Interviewer: What chemical problem does this site on the Paramecium DUF1279 domain-containing protein pose?

Designer: A binder must cover hydrophobic side chains spread across helices and a loop while accommodating the lysines and arginine among them. Every structure and binding effect here is computed, not measured.

Interviewer: The target sequence is: MNKIFPQPSDYLAPMTEKEKVLLEKWKSNELGNEKKNAIKIRLFLYLGLSTTAYGLLGIYLVNSIVKDMEKSGIERMEKEALNIADSIKRADFKYARSTEISNQMLKILKYKQVIQGFCCIMGLSYGLAQMRMYVKEYAENYQN

The starting 63-residue minibinder is: SPLSRSERRRSFLEFARFLLIIARDDDDPFFFSFVVVSLSPPLRAEFGDEEAEEEFRRVVREA

A model of the two together, with the target as the first chain:
């Protein structure tokens, strides 16, 4: 199995001499347009795909947490309401409990930006690590 | 031995310069801007100081 799962911090490793040579060949136009375009497209895809995937994960996690809290809260409320015979008291209980559930969901939405921001930072870091792994492997395998 | 904070910052900025040179090539302003915007959050998360941000701005300007 190929190593295709870099660590998020892999982009912090020092540039190798072969990577520096690759950059010098890039700057001198020694690579040619076809190879340059292939490298640019691959780098854009890694960064874009990783950021998009983790952005969607962030949205999914927030929505999933809120949905699960709402579902579980409502189910427990309905079960507890069955123990209240008086219809007026039962309605008052359900109203109070629904308000509490709503307040809990609002609290998680206050953290929405933090959760999504963390996921975006992870996506960018992982994308950078994938780009770095690609550049390193390209430089090691390059034969002019 | 493990990289110090200063060495990690240097390595990040070297890779950032590499990417920005590639993105600048052949008048590709969208990709250049995308790379600049994409590098800022990891820089701030890993280093989070004015010195690192100032050096990054210089790298962007010089690329």

Each trial modifies the incumbent, the best design so far. Consider F18→L/L19→R. Does it raise, lower or preserve binding?

Designer: It lowers predicted binding sharply. In the binder's first helix, F18 contacts target M15, L23 and V135, and L19 meets target M131. The variant has no reliable pose, plausibly because it shrinks one hydrophobic contact and puts charge into another.

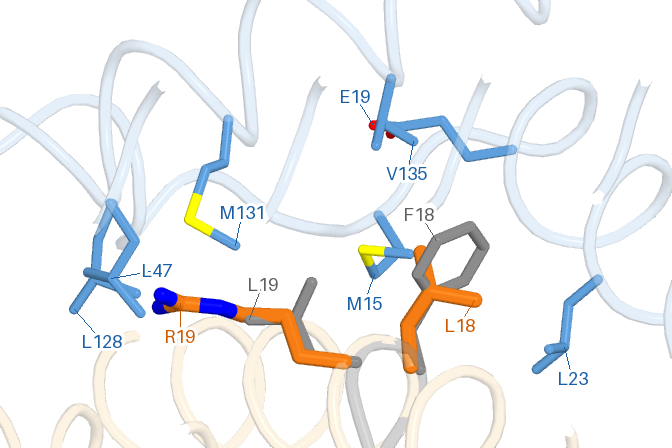
F18→L/L19→R overlaid on the earlier pose near target M15, L23 and M131, with old side chains gray, new ones orange and target residues blue. These views use one predicted model apiece and draw its polar contacts as dashes; the text goes by what most predictions agree on, which may be fewer bonds.

Interviewer: How does I21→V/P41→L compare with the incumbent?

Designer: It probably matches it. Binder position 21 still touches target L23 and K27, and 41 still touches target L124. A tie leaves the incumbent in place.

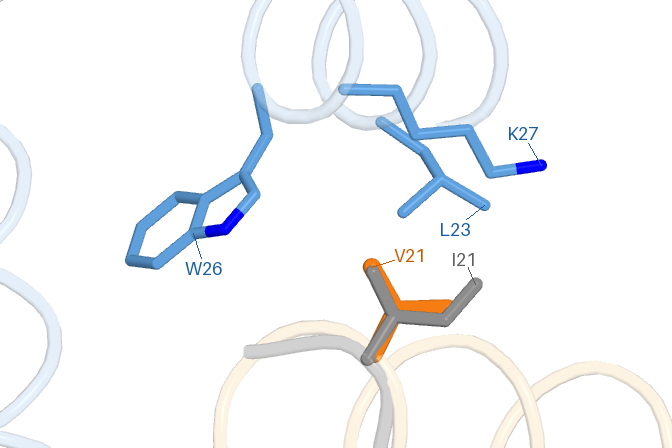
I21→V beside target L23, W26 and K27.

Interviewer: Any binding penalty from E14→S/I22→F?

Designer: Yes, a predicted penalty. Serine only grazes target M15, which glutamate rests against. Phenylalanine keeps target W26 but trades K40 and L43 for I39. Either change could be responsible.

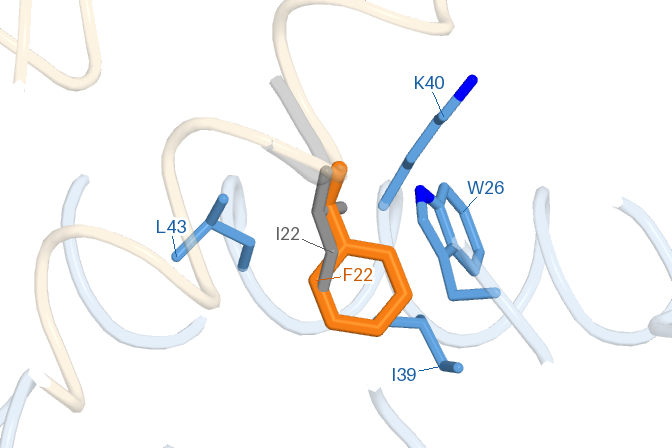
I22→F among target W26, I39, K40 and L43.

Interviewer: I'm worried D26→E/F47→Y might wreck binding. Should I be?

Designer: Binding is predicted to worsen, though the contacts hardly explain why. The salt bridge to target K40 survives, and binder position 47 still only brushes target L12. Elsewhere, binder F15 loses target M15.

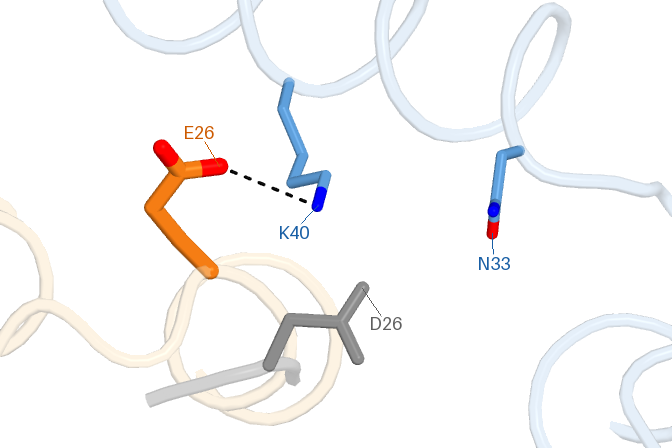
D26→E near target N33 and K40.

Interviewer: Does F15→L/D26→Y/F31→M/F47→D make a better or worse binder?

Designer: A worse one, by prediction. Binder F15 spans target Y11, M15, M131 and R132, whereas leucine retains only Y11. The salt bridges to target K36 and K40 also disappear, although methionine keeps target F44, so the blame may be shared.

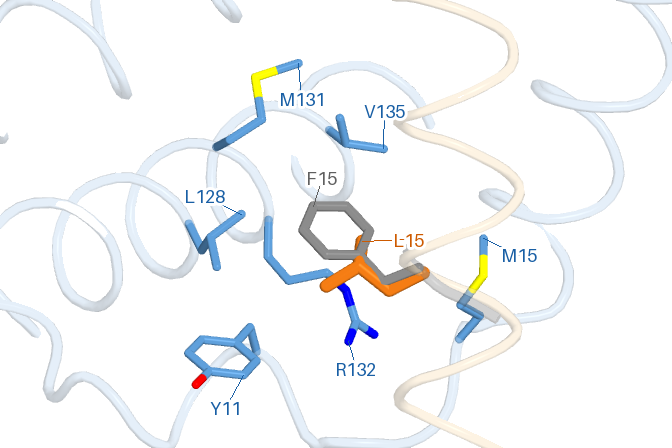
F15→L with target Y11, M15, M131 and R132.

Interviewer: Does S11→G/I22→V/F31→E/V36→S make the binder stick better?

Designer: No, modelled binding is far worse, with no dependable pose. F31, in the binder's second helix, lies against target K40 and F44. A carboxylate may suit that aromatic neighbor poorly, but this trial cannot isolate it.

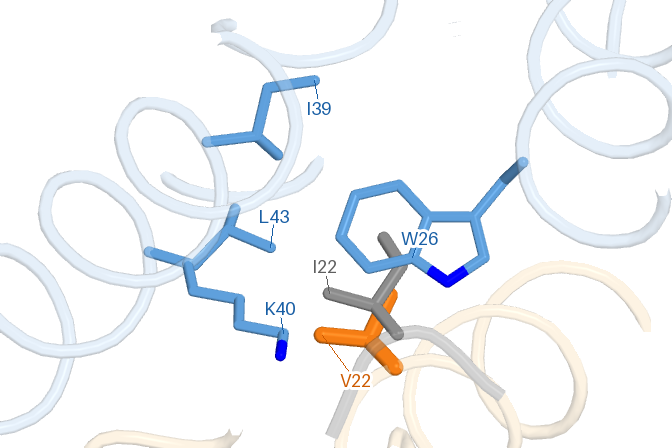
I22→V with target W26, I39, K40 and L43.

Interviewer: Consider I22→V/F31→A. Is binding raised, lowered or preserved?

Designer: Preserved, the prediction suggests. Valine keeps only target W26, and alanine scarcely reaches target F44. Binder V35 picks up that ring, perhaps compensating. The starting design remains the incumbent.

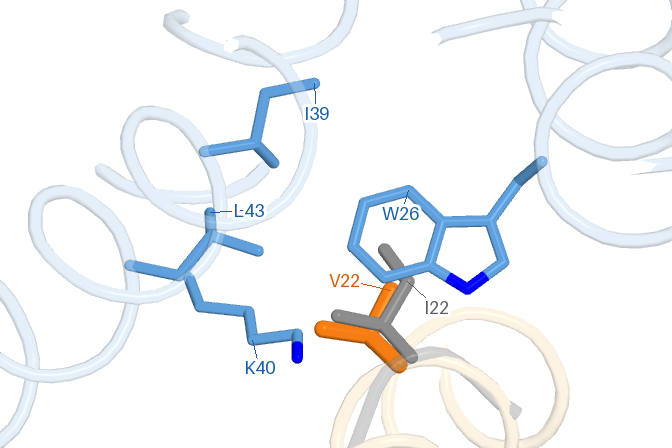
I22→V beside target W26, K40 and L43.

Interviewer: Evaluate S11→G/I22→V against the incumbent.

Designer: It probably outperforms it, and both substitutions carry forward. Glycine, like serine, skims the target's L12–P14 loop, while valine keeps target W26 and K40 but releases L43. Binder L3 gains target A13, so less bulk may let the binder settle closer. This also implicates F31→E, V36→S or both in the earlier collapse.

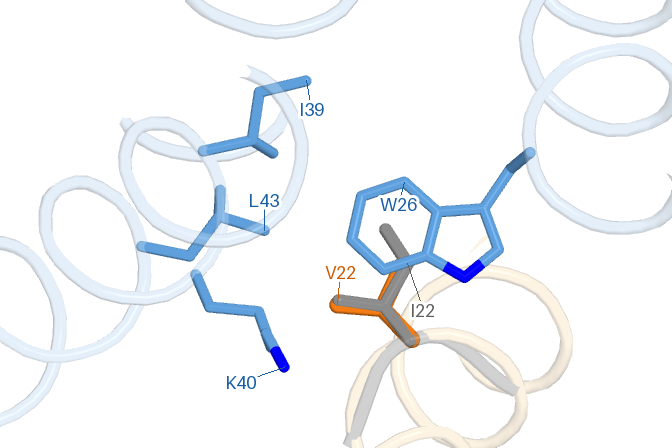
I22→V alongside target W26, I39, K40 and L43.

Interviewer: Any penalty from I21→V/P42→V?

Designer: None predicted, and no bonus either. Binder V21 retains target L23 and K27. Binder V42 keeps target L124 but loses L128, while binder E46 gains a hydrogen bond to target Y11. Neither substitution is kept.

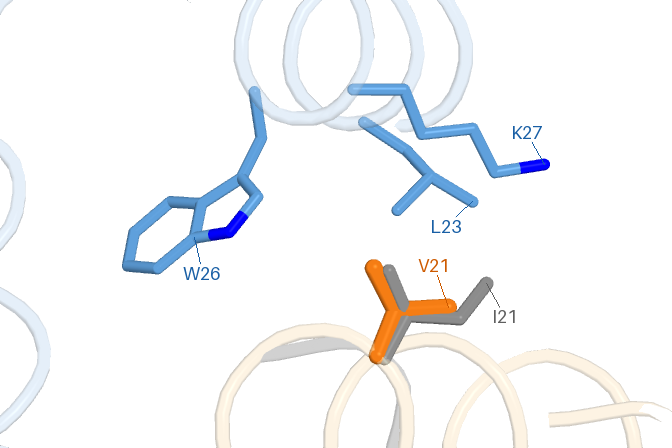
I21→V near target L23, W26 and K27.

Interviewer: Should I worry about R8→L/S38→F/P41→F/E46→G?

Designer: Yes, binding is predicted to worsen greatly. The pose shifts: binder position 38 moves from target L47 to G48, position 41 loses target L124, and binder L39 leaves target L128. The new rings may be too bulky for the original fit.

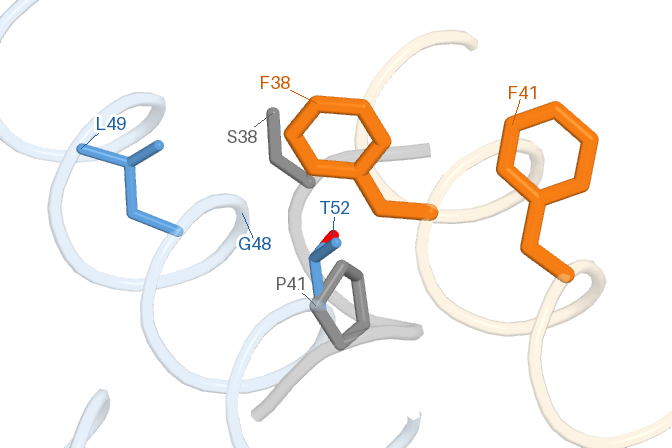
S38→F/P41→F near target G48, L49 and T52, with the old binder overlaid on the new pose.

Interviewer: Is the binder better or worse with R10→F/V22→W/D26→I/A45→V?

Designer: Far worse in the prediction, with no credible pose. In the incumbent, R10 rests on target P14, and V22 on target W26 and K40. Tryptophan may overcrowd the latter spot, though the other substitutions could contribute.

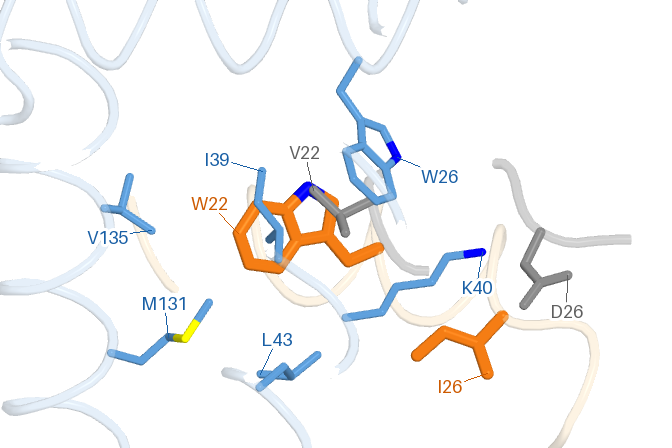
V22→W/D26→I with target W26, I39, K40 and L43.

Interviewer: Does G11→V/E14→M/F34→V/S38→Y improve sticking?

Designer: No, expected binding falls steeply, and no trustworthy pose emerges. Methionine cannot reproduce a glutamate side chain's hydrogen bonding, and binder E14 bonds to the backbone of target M15. Meanwhile, binder F34 shrinks and S38 grows, both against target L47, and valine adds bulk beside the target loop.

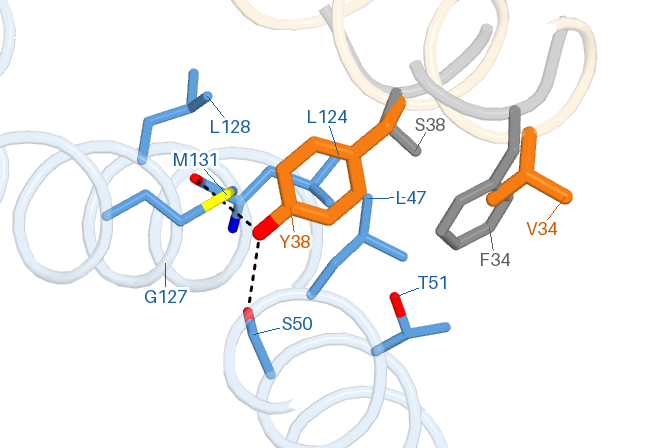
S38→Y/F34→V near target L47, T51, L124 and L128.

Interviewer: Consider L3→F/R10→Y/F18→L/F30→Y. Does binding rise, fall or hold?

Designer: It is predicted to fall a long way, leaving the pose uncertain. Binder L3 and R10 normally contact the target's S9–P14 stretch. F18→L again accompanies a collapse, suggesting the ring matters against target M15, L23 and V135, though it never changes alone.

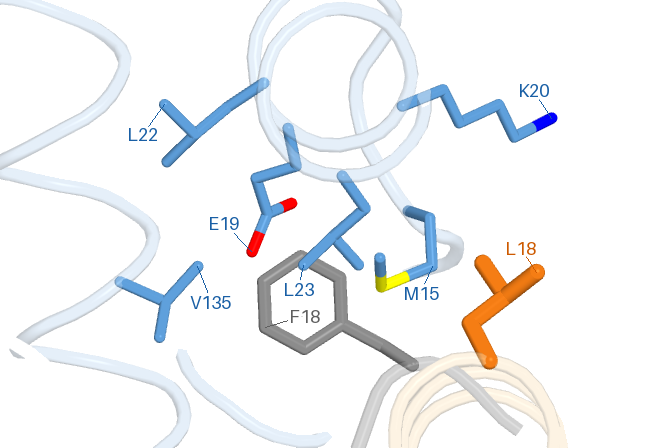
F18→L among target M15, L22, L23 and V135.

Interviewer: How does E7→R/G11→A measure up to the incumbent?

Designer: It probably underperforms. Arginine loses glutamate's faint contact with the target loop. Alanine presses on target L12 and A13, while binder L3 loses target A13. Even a methyl group may act as a wedge here, so added contact need not help.

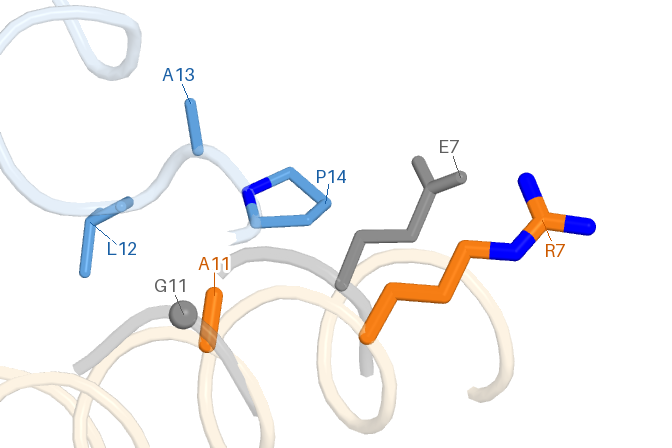
G11→A/E7→R beside target L12, A13 and P14.

Interviewer: Any binding cost to F34→I/P42→M?

Designer: None computed, and no gain. Methionine adds target I121 and S125 to proline's contacts, but isoleucine gives up target L47 and binder P41 loses target L124. These may cancel out, and the incumbent stays.

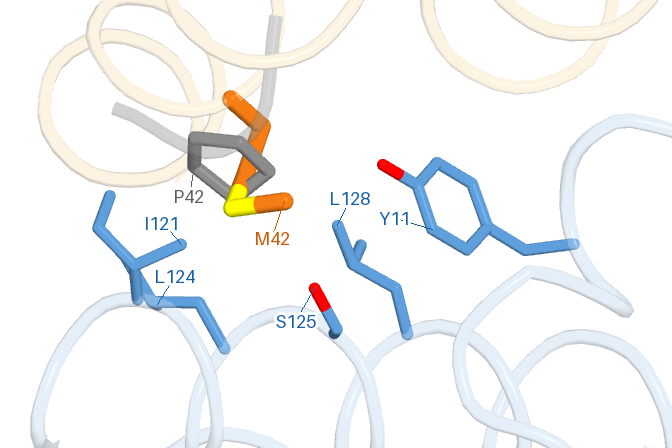
P42→M with target I121, L124, S125 and L128.

Interviewer: I'm worried about F15→L/E46→K. Should I be?

Designer: Yes, binding is predicted to weaken. Leucine keeps target R132 but exchanges M131 and V135 for M15 and L128. Lysine, like the glutamate it replaces, makes only glancing contact. The lost ring seems the likelier cause, although the charge reversal could matter.

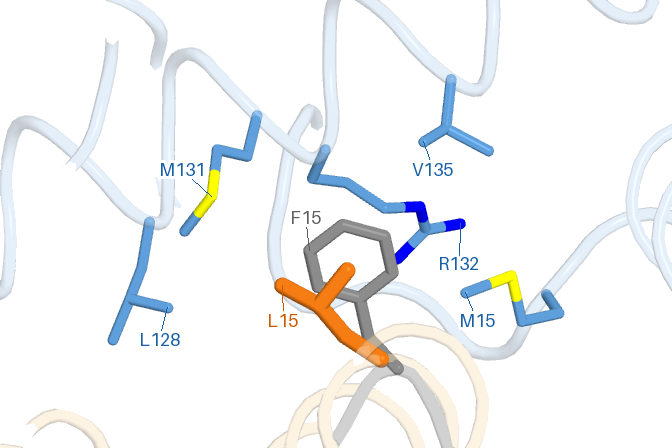
F15→L among target M15, L128, M131, R132 and V135.

Interviewer: Does V22→I/S38→W give a better or worse binder?

Designer: A much worse one, as modelled. Isoleucine keeps valine's contacts with target W26 and K40, whereas tryptophan meets target L124 instead of L47. That points toward excess bulk at binder position 38, without clearing isoleucine.

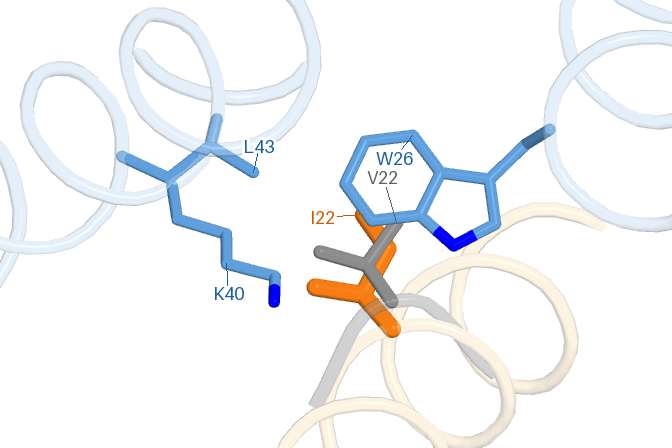
V22→I beside target W26, K40 and L43.

Interviewer: Does D26→S/F34→Y/V37→S/A45→K make it stick better?

Designer: Yes, predicted binding improves, and this becomes the incumbent. Binder A45 hardly reaches target I121, but lysine lies against both I121 and M122, probably through its long hydrocarbon stem. Tyrosine keeps target L47 while losing F44. Binder position 26 still only grazes target K40, and 37 has no stable contact. No substitution earns sole credit.

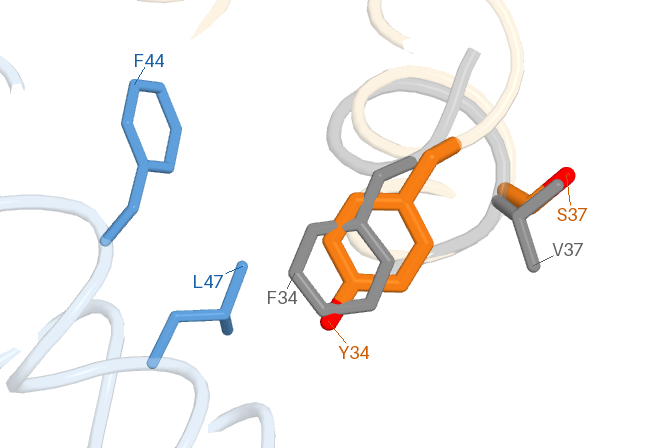
F34→Y/V37→S with target F44 and L47.

Interviewer: Consider L3→P/F15→L/R17→E/F18→Y. Does it raise, lower or preserve binding?

Designer: It lowers computed binding. Proline loses target S9, L12 and A13, leucine loses target M131 and V135, and tyrosine loses target M15. Removing binder R17's positive charge from beside target K27 might help, but apparently not enough.

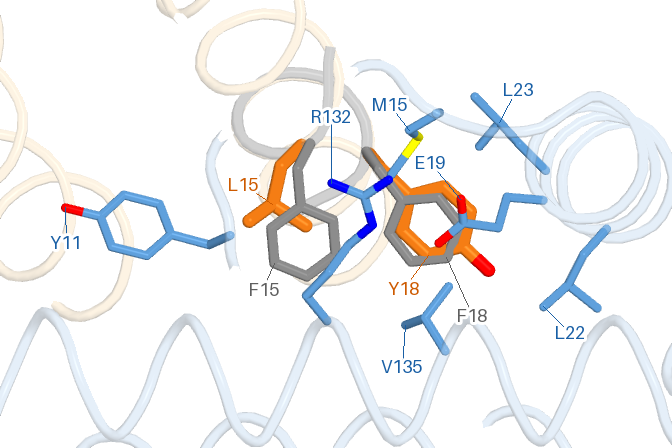
F18→Y/F15→L near target M15, L23, R132 and V135.

Interviewer: Which design comes out best?

Designer: The one carrying S11→G/I22→V/D26→S/F34→Y/V37→S/A45→K. It is predicted to bind far better than the start, with a confidently modelled interface.

Its sequence is: SPLSRSERRRGFLEFARFLLIVARDSDDPFFFSYVVSSLSPPLRKEFGDEEAEEEFRRVVREA

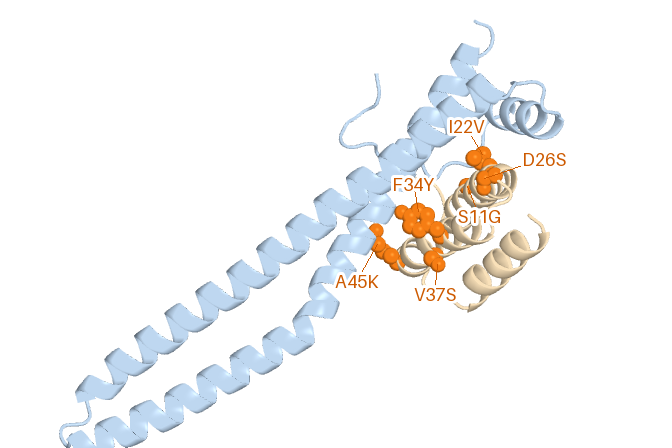
The final complex, with the target pale blue, the binder pale orange and side chains that differ from the start as orange spheres.

Interviewer: What does this target want from a binder?

Designer: The predictions favor a hydrophobic center on the first helix, with binder F15 against target M131, R132 and V135, and binder F18 against target M15, L22, L23 and V135. Polar contacts flank it: binder E14 hydrogen-bonds to the backbone of target M15, and binder D25 pairs with target K36 and K40. Binder L3 covers the target's loop region.

Along the second helix, they favor nonpolar contact with target F44, L47, L124 and L128, and possibly a long side chain at binder position 45 reaching target I121 and M122. Binder positions 21 and 42 tolerate other aliphatic residues.

Since the substitutions come in groups, individual preferences remain inferences. Still, the predictions favor keeping the binder compact in places, with glycine at 11, valine at 22 and serine at 38, and avoiding large rings at 22 or 38, leucine at 15 or 18, and charge at 19 or 31.